The target is an Acidobacteriota protein containing an Activator of Hsp90 ATPase homologue 1/2-like C-terminal domain. Its binding site spans several strands and their neighbouring loops, with hydrophobic side chains bordered by charged ones.

Target sequence: MCKTITQKVRFRAAPSAVYDLLVSATDEIGRRFRMGEGSGIVVDLAPATRVVRAWREADYPEGVFSMAAFTLRPTETGAELTLTHRGVPKALIPRTEERWRRDYWEPMKRTLTAAASG

Starting minibinder, 88 residues: MKIEEIQNLKAALYSPKSEKDLEKAVKKIVKVAKSASKEDKELLFFFIDDFLFSKEDISSPHKEIIYKKLKELIKALDLPEEYKEYLE

Backbone model:
Amino acid sequence: MCKTITQKVRFRAAPSAVYDLLVSATDEIGRRFRMGEGSGIVVDLAPATRVVRAWREADYPEGVFSMAAFTLRPTETGAELTLTHRGVPKALIPRTEERWRRDYWEPMKRTLTAAASG
Amino acid sequence: MKIEEIQNLKAALYSPKSEKDLEKAVKKIVKVAKSASKEDKELLFFFIDDFLFSKEDISSPHKEIIYKKLKELIKALDLPEEYKEYLE
Repeated sequence: MCKTITQKVRFRAAPSAVYDLLVSATDEIGRRFRMGEGSGIVVDLAPATRVVRAWREADYPEGVFSMAAFTLRPTETGAELTLTHRGVPKALIPRTEERWRRDYWEPMKRTLTAAASG
Repeated sequence: MKIEEIQNLKAALYSPKSEKDLEKAVKKIVKVAKSASKEDKELLFFFIDDFLFSKEDISSPHKEIIYKKLKELIKALDLPEEYKEYLE
């Protein structure tokens, strides 16, 4: 049984702005996607609110998917993103936790801060 | 399977107007699954798996009936065994 990765991150930007960084214009429920090291199927899209991806990476065992769910809520200063990523192969959990923070949340904060300084 | 159909199923499961409406939504998912392509069955599996994980506030009798029917549907999709580990 795999453990669930849960991370909460706050942004000084509206939920819609955060959502637009998580979703490409071509994403559509039921379609294949590629996002960084991940690929799979888009399971749910609710604008400014929720993205769910059936997610696998190249070194996952054949046929194995995890579920990466991103939820957004407004805060007084912007938005809070909650990542719930379940079903990640046990050995890959530490790198996956680090990668979300390093390659996604940190760069997204920089992008959204730069946009807001206009 | 059409995006509008998926969105209608989502709305019916997440914000049902009554127990009867929720039962209708489950029956509709079963009907869609019976004629679904391989790709659509895979999408339905992940959709159901996400719903089961995310929905915690359904009343006890309501919840048990829904979970039973959705688990039966998962088995009917004839997907590889590894997909079943996401039913928890």

All structures and outcomes here are predicted by a model, not observed in experiments.

Helix 3 of the starting binder lays F46 against target I41, V43, A54, F65 and M67. Binder K10, D49 and D50 form salt bridges with target D44, R86 and R50, respectively. Each mutant is built from, and compared with, the best design so far, called the parent.

## Mutant 1: E42K and D49E

Together, E42K and D49E have a negative predicted effect. E42 only grazes target R32 and I41, and lysine finds no lasting partner. E49 keeps the aspartate's salt bridge and backbone hydrogen bond with target R86, so the contacts leave the decline unexplained.

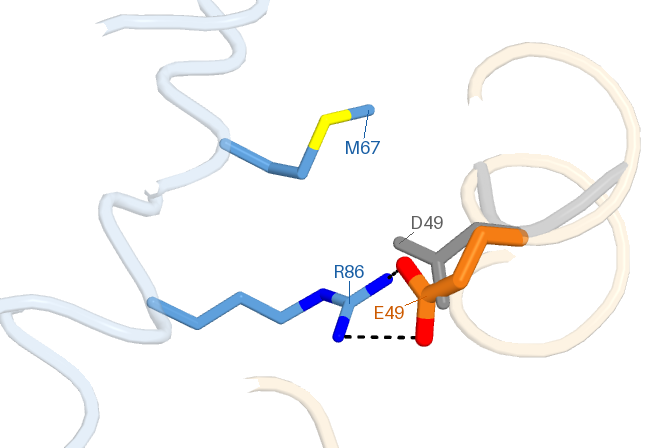
D49E beside target M67 and R86, with the old side chain gray, the new one orange and target residues blue. These views use one predicted model apiece and draw its polar contacts as dashes; the text counts only contacts that most of the models share.

## Mutant 2: I3L and K10E

The predicted effect of I3L with K10E is negative. In helix 1, position 3 shifts its packing from target E28 to I29. K10E replaces the salt bridge to target D44 with a close pair of negative charges, whose repulsion is the likelier cause.

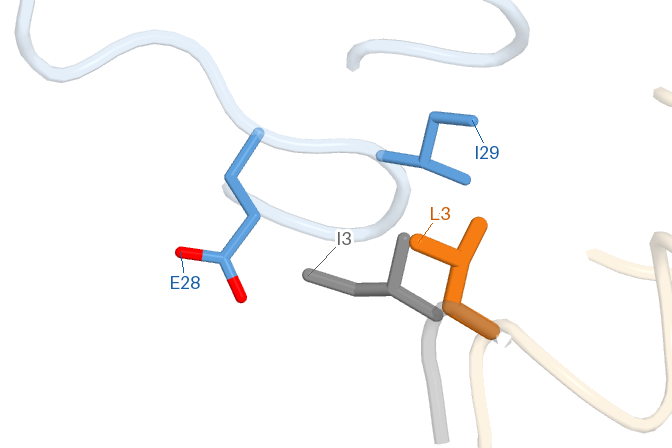
I3L near target E28 and I29.

## Mutant 3: I3T and Y86Q

Combining I3T and Y86Q is predicted to be neutral. T3 hydrogen-bonds to target E28, where isoleucine simply rests. In helix 5, Y86Q moves both packing and a hydrogen bond from target F65 to G87. These exchanges may balance out, and neither is kept.

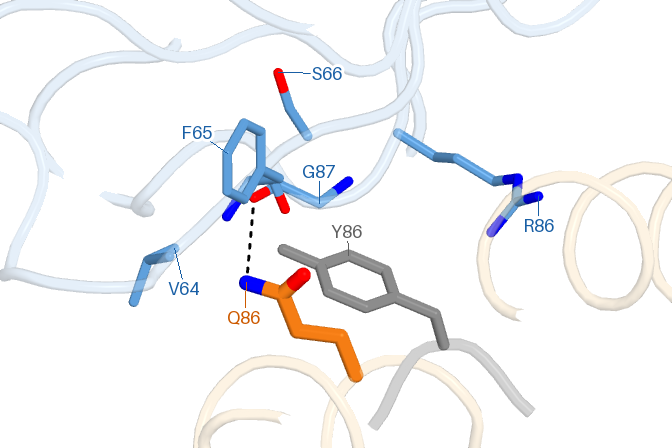
Y86Q among target V64, F65, S66, R86 and G87.

## Mutant 4: K10P and Y86M

For K10P with Y86M, the predicted effect is negative. Proline loses the salt bridge to target D44 and, lacking an amide hydrogen, may disturb helix 1. That plausibly outweighs the packing of M86 against target F65 and M67, and new contacts from binder F47 and E82.

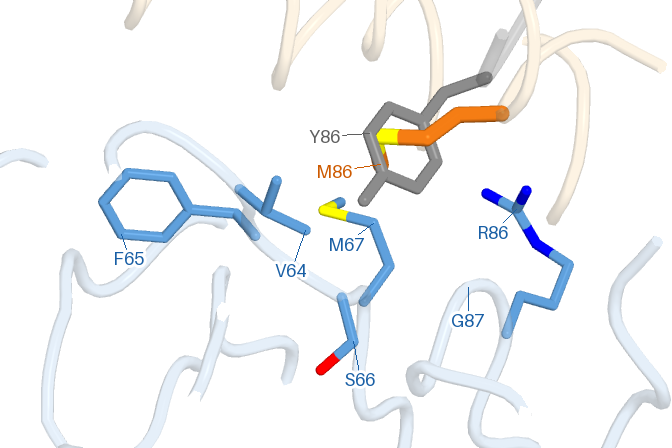
Y86M with target residues including F65, M67 and R86.

## Mutant 5: E82Q and Y86L

E82Q and Y86L give a neutral predicted effect. Unlike the unengaged glutamate, Q82 hydrogen-bonds to the backbone of target E62 and lies against target G63 and V64. L86 trades the tyrosine's contacts with target F65 for ones with M67 and R86. The starting design remains the parent.

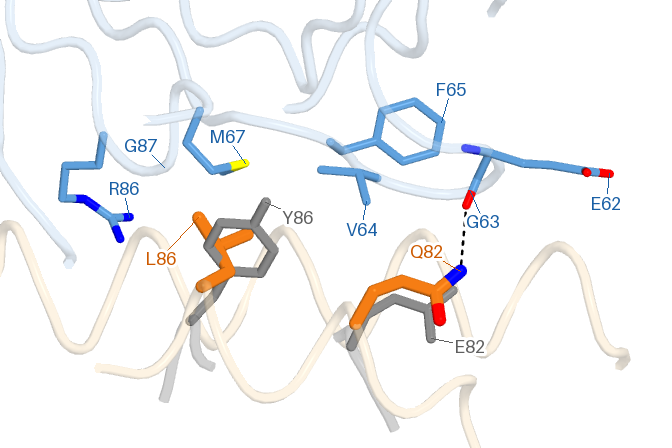
Y86L and E82Q with target residues including E62, V64, F65 and M67.

## Mutant 6: D49L and E88D

With D49L and E88D, the predicted effect is strongly positive, and this mutant becomes the parent. Position 49 gives up its salt bridge and hydrogen bond with target R86 to pack against target M67. Terminal residue 88 loses only a glancing contact with target M1.

Along helix 3, binder E39, E42 and L43 gain packing against target R32, F65 and I41, respectively, while F53 leaves target T84. Leucine probably suits the greasy methionine surface better than a carboxylate, which is costly to remove from water, although the two changes are not tested separately.

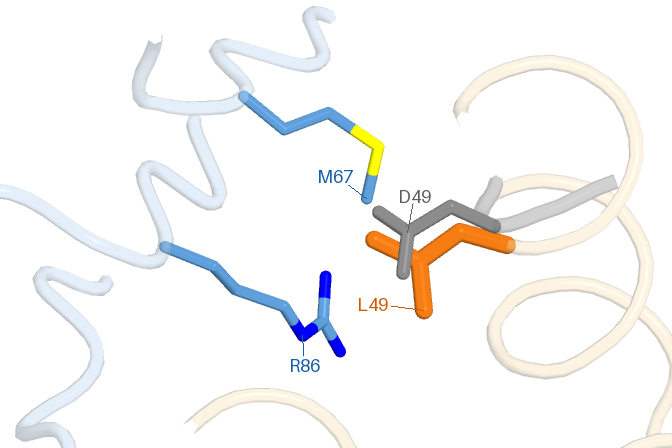
D49L beside target M67 and R86.

## Mutant 7: L43V and F53H

L43V paired with F53H has a negative predicted effect. The shorter valine still reaches target G30 but no longer target I41 or V43. Histidine stays against target R86 but loses target M67. The binder also shifts, and its E39 separates from target R32, suggesting that the larger hydrophobic side chains help seat helix 3.

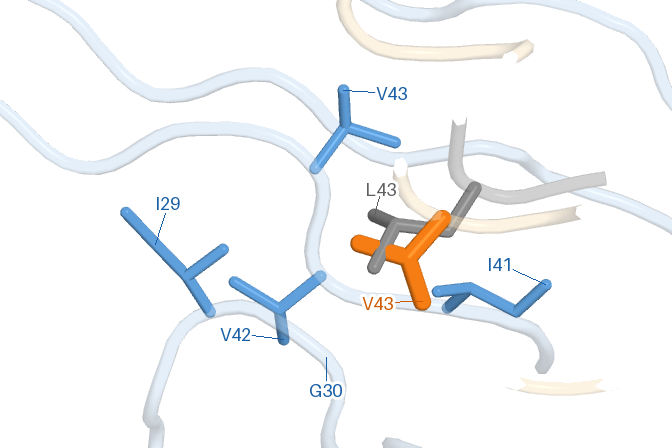
L43V near target I29, G30, I41, V42 and V43.

## Mutant 8: K10E and E42M

The predicted effect of K10E with E42M is strongly negative. M42 lies against target F65 as glutamate does, but E10 again puts a like charge beside target D44, and binder E39 and L43 lose some packing. Both mutants carrying K10E fare poorly, which points to the charge reversal.

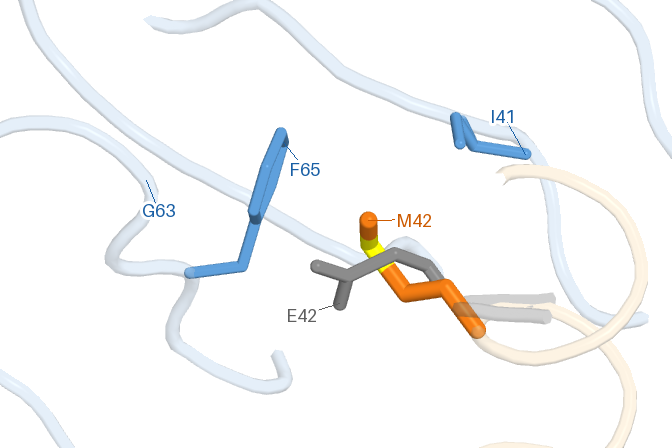
E42M beside target I41, G63 and F65.

## Mutant 9: I3S and E39H

I3S and E39H produce a positive predicted effect, and both are carried forward. Position 3 moves from target I29 to E28. H39 gives up the salt bridge to target R32 but still rests against it, adding contact with target I41 and a hydrogen bond to the backbone of target G30. The ring may fit this partly polar edge better, though serine could also contribute.

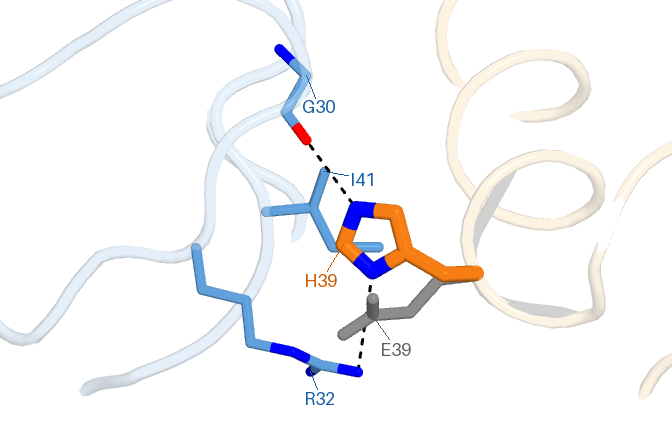
E39H among target G30, R32 and I41.

## Mutant 10: E42D and D50E

Making E42D and D50E leaves the prediction about unchanged. Position 42 still meets target F65. E50 loses target M67 but keeps the salt bridge to target R50, packing against V52 and proximity to D44. With the charges preserved, side-chain length seems to matter little.

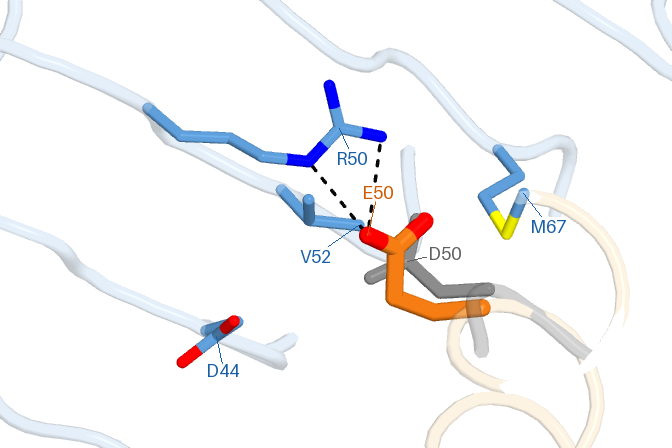
D50E with target D44, R50, V52 and M67.

## Mutant 11: L49R and D88L

For L49R with D88L, the predicted effect is large and negative. R49 still touches target M67 and adds a hydrogen bond to the backbone of target F65, but binder I6, E42 and L43 lose packing. Residue 88 has little contact in either form. The likely cost is returning a charge to a hydrophobic patch.

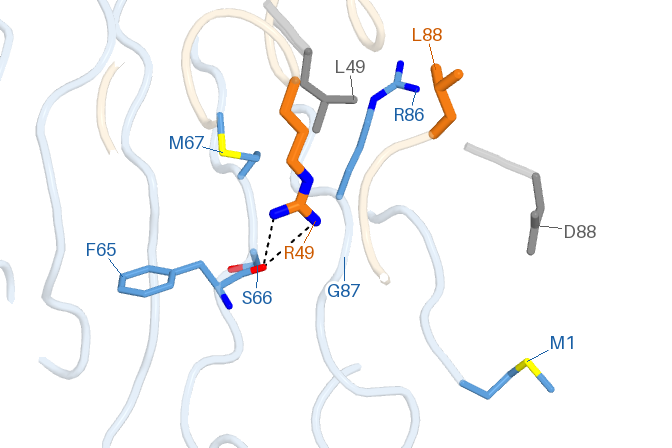
L49R and D88L with target residues including M1, F65, M67 and R86.

## Mutant 12: F53N and Y83F

F53N and Y83F together have a strongly negative predicted effect. Asparagine, like histidine earlier, keeps target R86 but loses target M67. Without the hydroxyl, F83 loses the hydrogen bond to the backbone of target F65, and it packs there instead of on target V64. Binder Y86 also loses its bond to the backbone of target M67. Either change could be responsible.

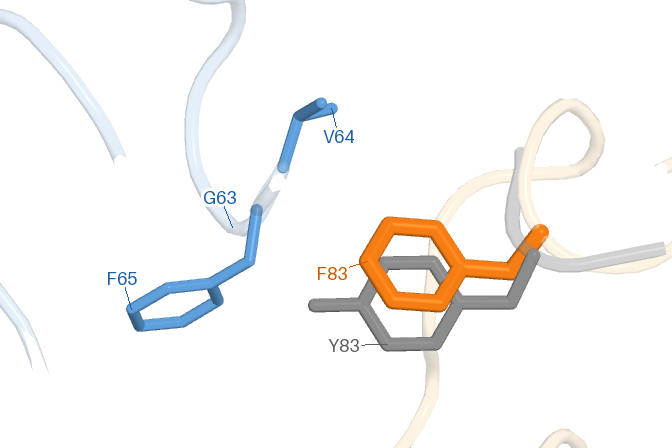
Y83F near target G63, V64 and F65.

## Mutant 13: K2S and L73M

The predicted effect of K2S with L73M is positive, making this the new parent. Neither position 2, in a loop, nor position 73, in helix 4, holds a steady contact with the target before or after. The interface contacts therefore do not explain the gain.

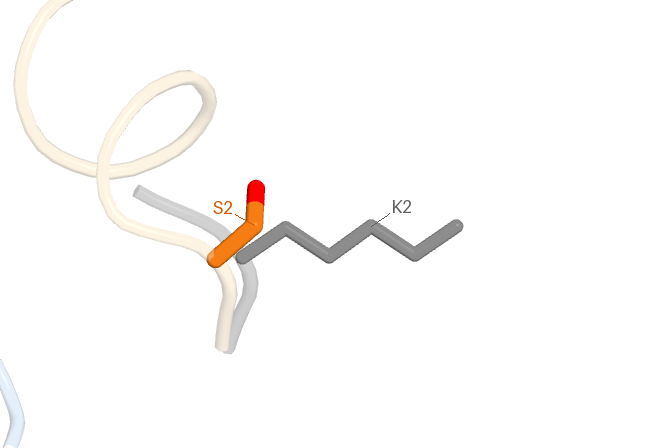
K2S, with no target residue near enough to draw.

## Mutant 14: E42Q and Y86M

E42Q with Y86M is neutral in predicted effect. Q42 stays against target F65 and adds a hydrogen bond to the backbone of target G63. M86 touches only target G87, shedding the tyrosine's packing on target C2 and R86 and its bonds to the target backbone. Either those contacts are dispensable or gains elsewhere compensate.

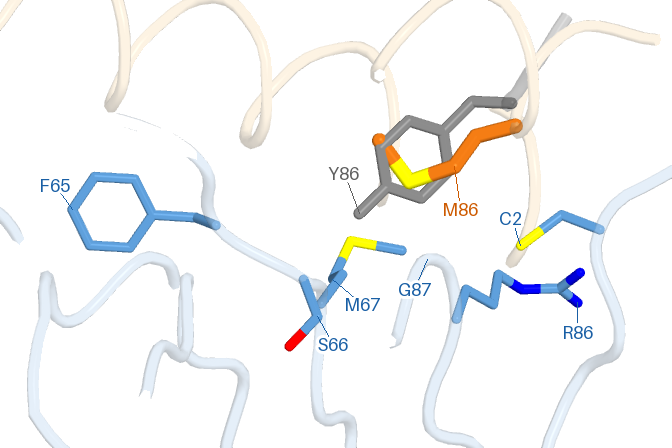
Y86M among target C2, F65, S66, M67, R86 and G87.

## Mutant 15: K10R and F46Y

K10R and F46Y have no appreciable predicted effect. Arginine preserves the salt bridge to target D44 and also reaches target I29. Tyrosine keeps the ring's contacts with target V43, A54, F65 and M67, adding a hydrogen bond to the F65 backbone. Both conserve the original chemistry, which probably explains the tolerance.

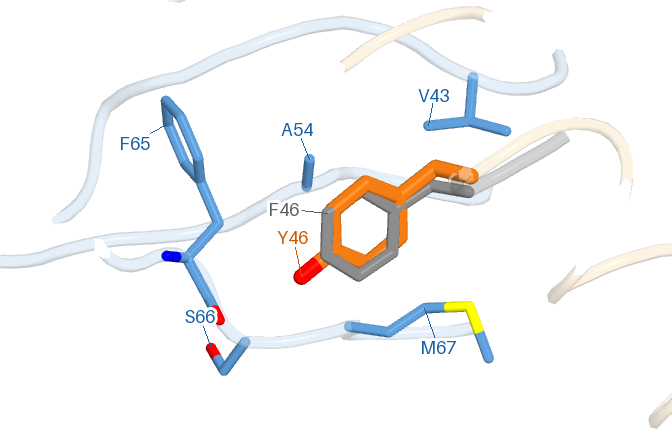
F46Y with target V43, A54, F65, S66 and M67.

## Mutant 16: I6F and E42T

With I6F and E42T, the predicted effect is neutral. F6 rests on target I29 as isoleucine does, while T42 keeps target F65 and adds target I41. Both positions appear to accept different shapes, and the parent stands.

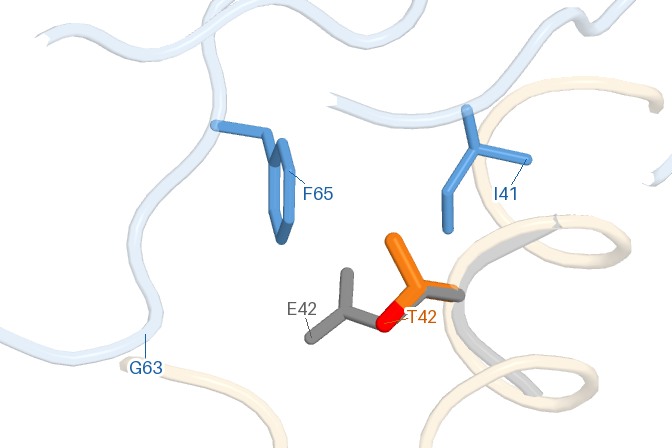
E42T beside target I41, G63 and F65.

## Mutant 17: K10Y and L43K

K10Y combined with L43K gives a strongly negative predicted effect. Tyrosine touches target D44 but cannot form the salt bridge. K43 keeps the leucine's contacts with target G30 and I41, yet brings a charge to a nonpolar surface. Both changes may contribute.

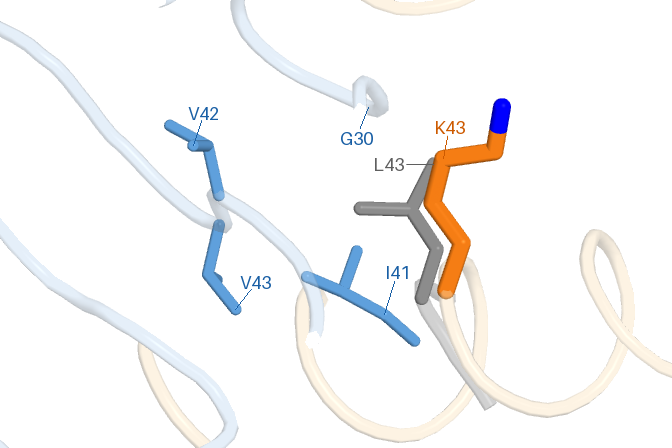
L43K near target G30, I41, V42 and V43.

## The resulting design

The best design is mutant 13, which carries K2S, I3S, E39H, D49L, L73M and E88D and is predicted to be far better than the start.

Its sequence: MSSEEIQNLKAALYSPKSEKDLEKAVKKIVKVAKSASKHDKELLFFFILDFLFSKEDISSPHKEIIYKKLKEMIKALDLPEEYKEYLD

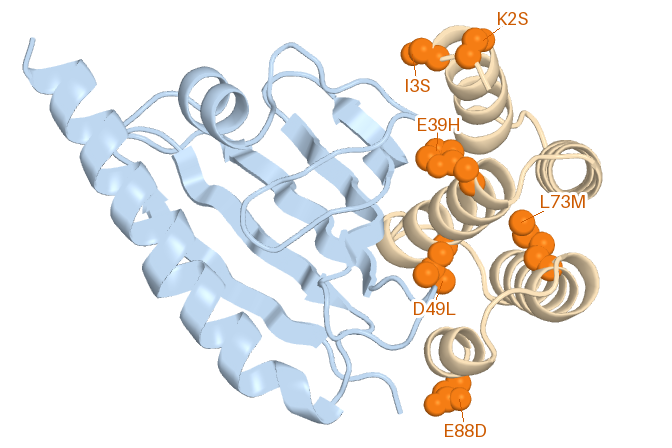
The final complex, with the target pale blue, the binder pale orange and side chains that differ from the start as orange spheres.

The predictions favor a hydrophobic face on helix 3: an aromatic ring at 46 over target V43, A54, F65 and M67, leucine at 49 and phenylalanine at 53 against target M67, and leucine at 43 against target G30 and I41.

Around this core, they favor lysine or arginine at binder position 10, opposite target D44. The best design also has an acid at 50 facing target R50, histidine at 39 beside target G30 and R32, and tyrosine at 83 bonded to the backbone of target F65. Binder positions 6, 42 and 86 appear more permissive.

Because the changes come in pairs, individual preferences remain inferences. With that caution, the predictions argue against removing the positive charge at 10, placing a charge at 43 or 49, shortening 43, making 53 polar, or removing the hydroxyl at 83.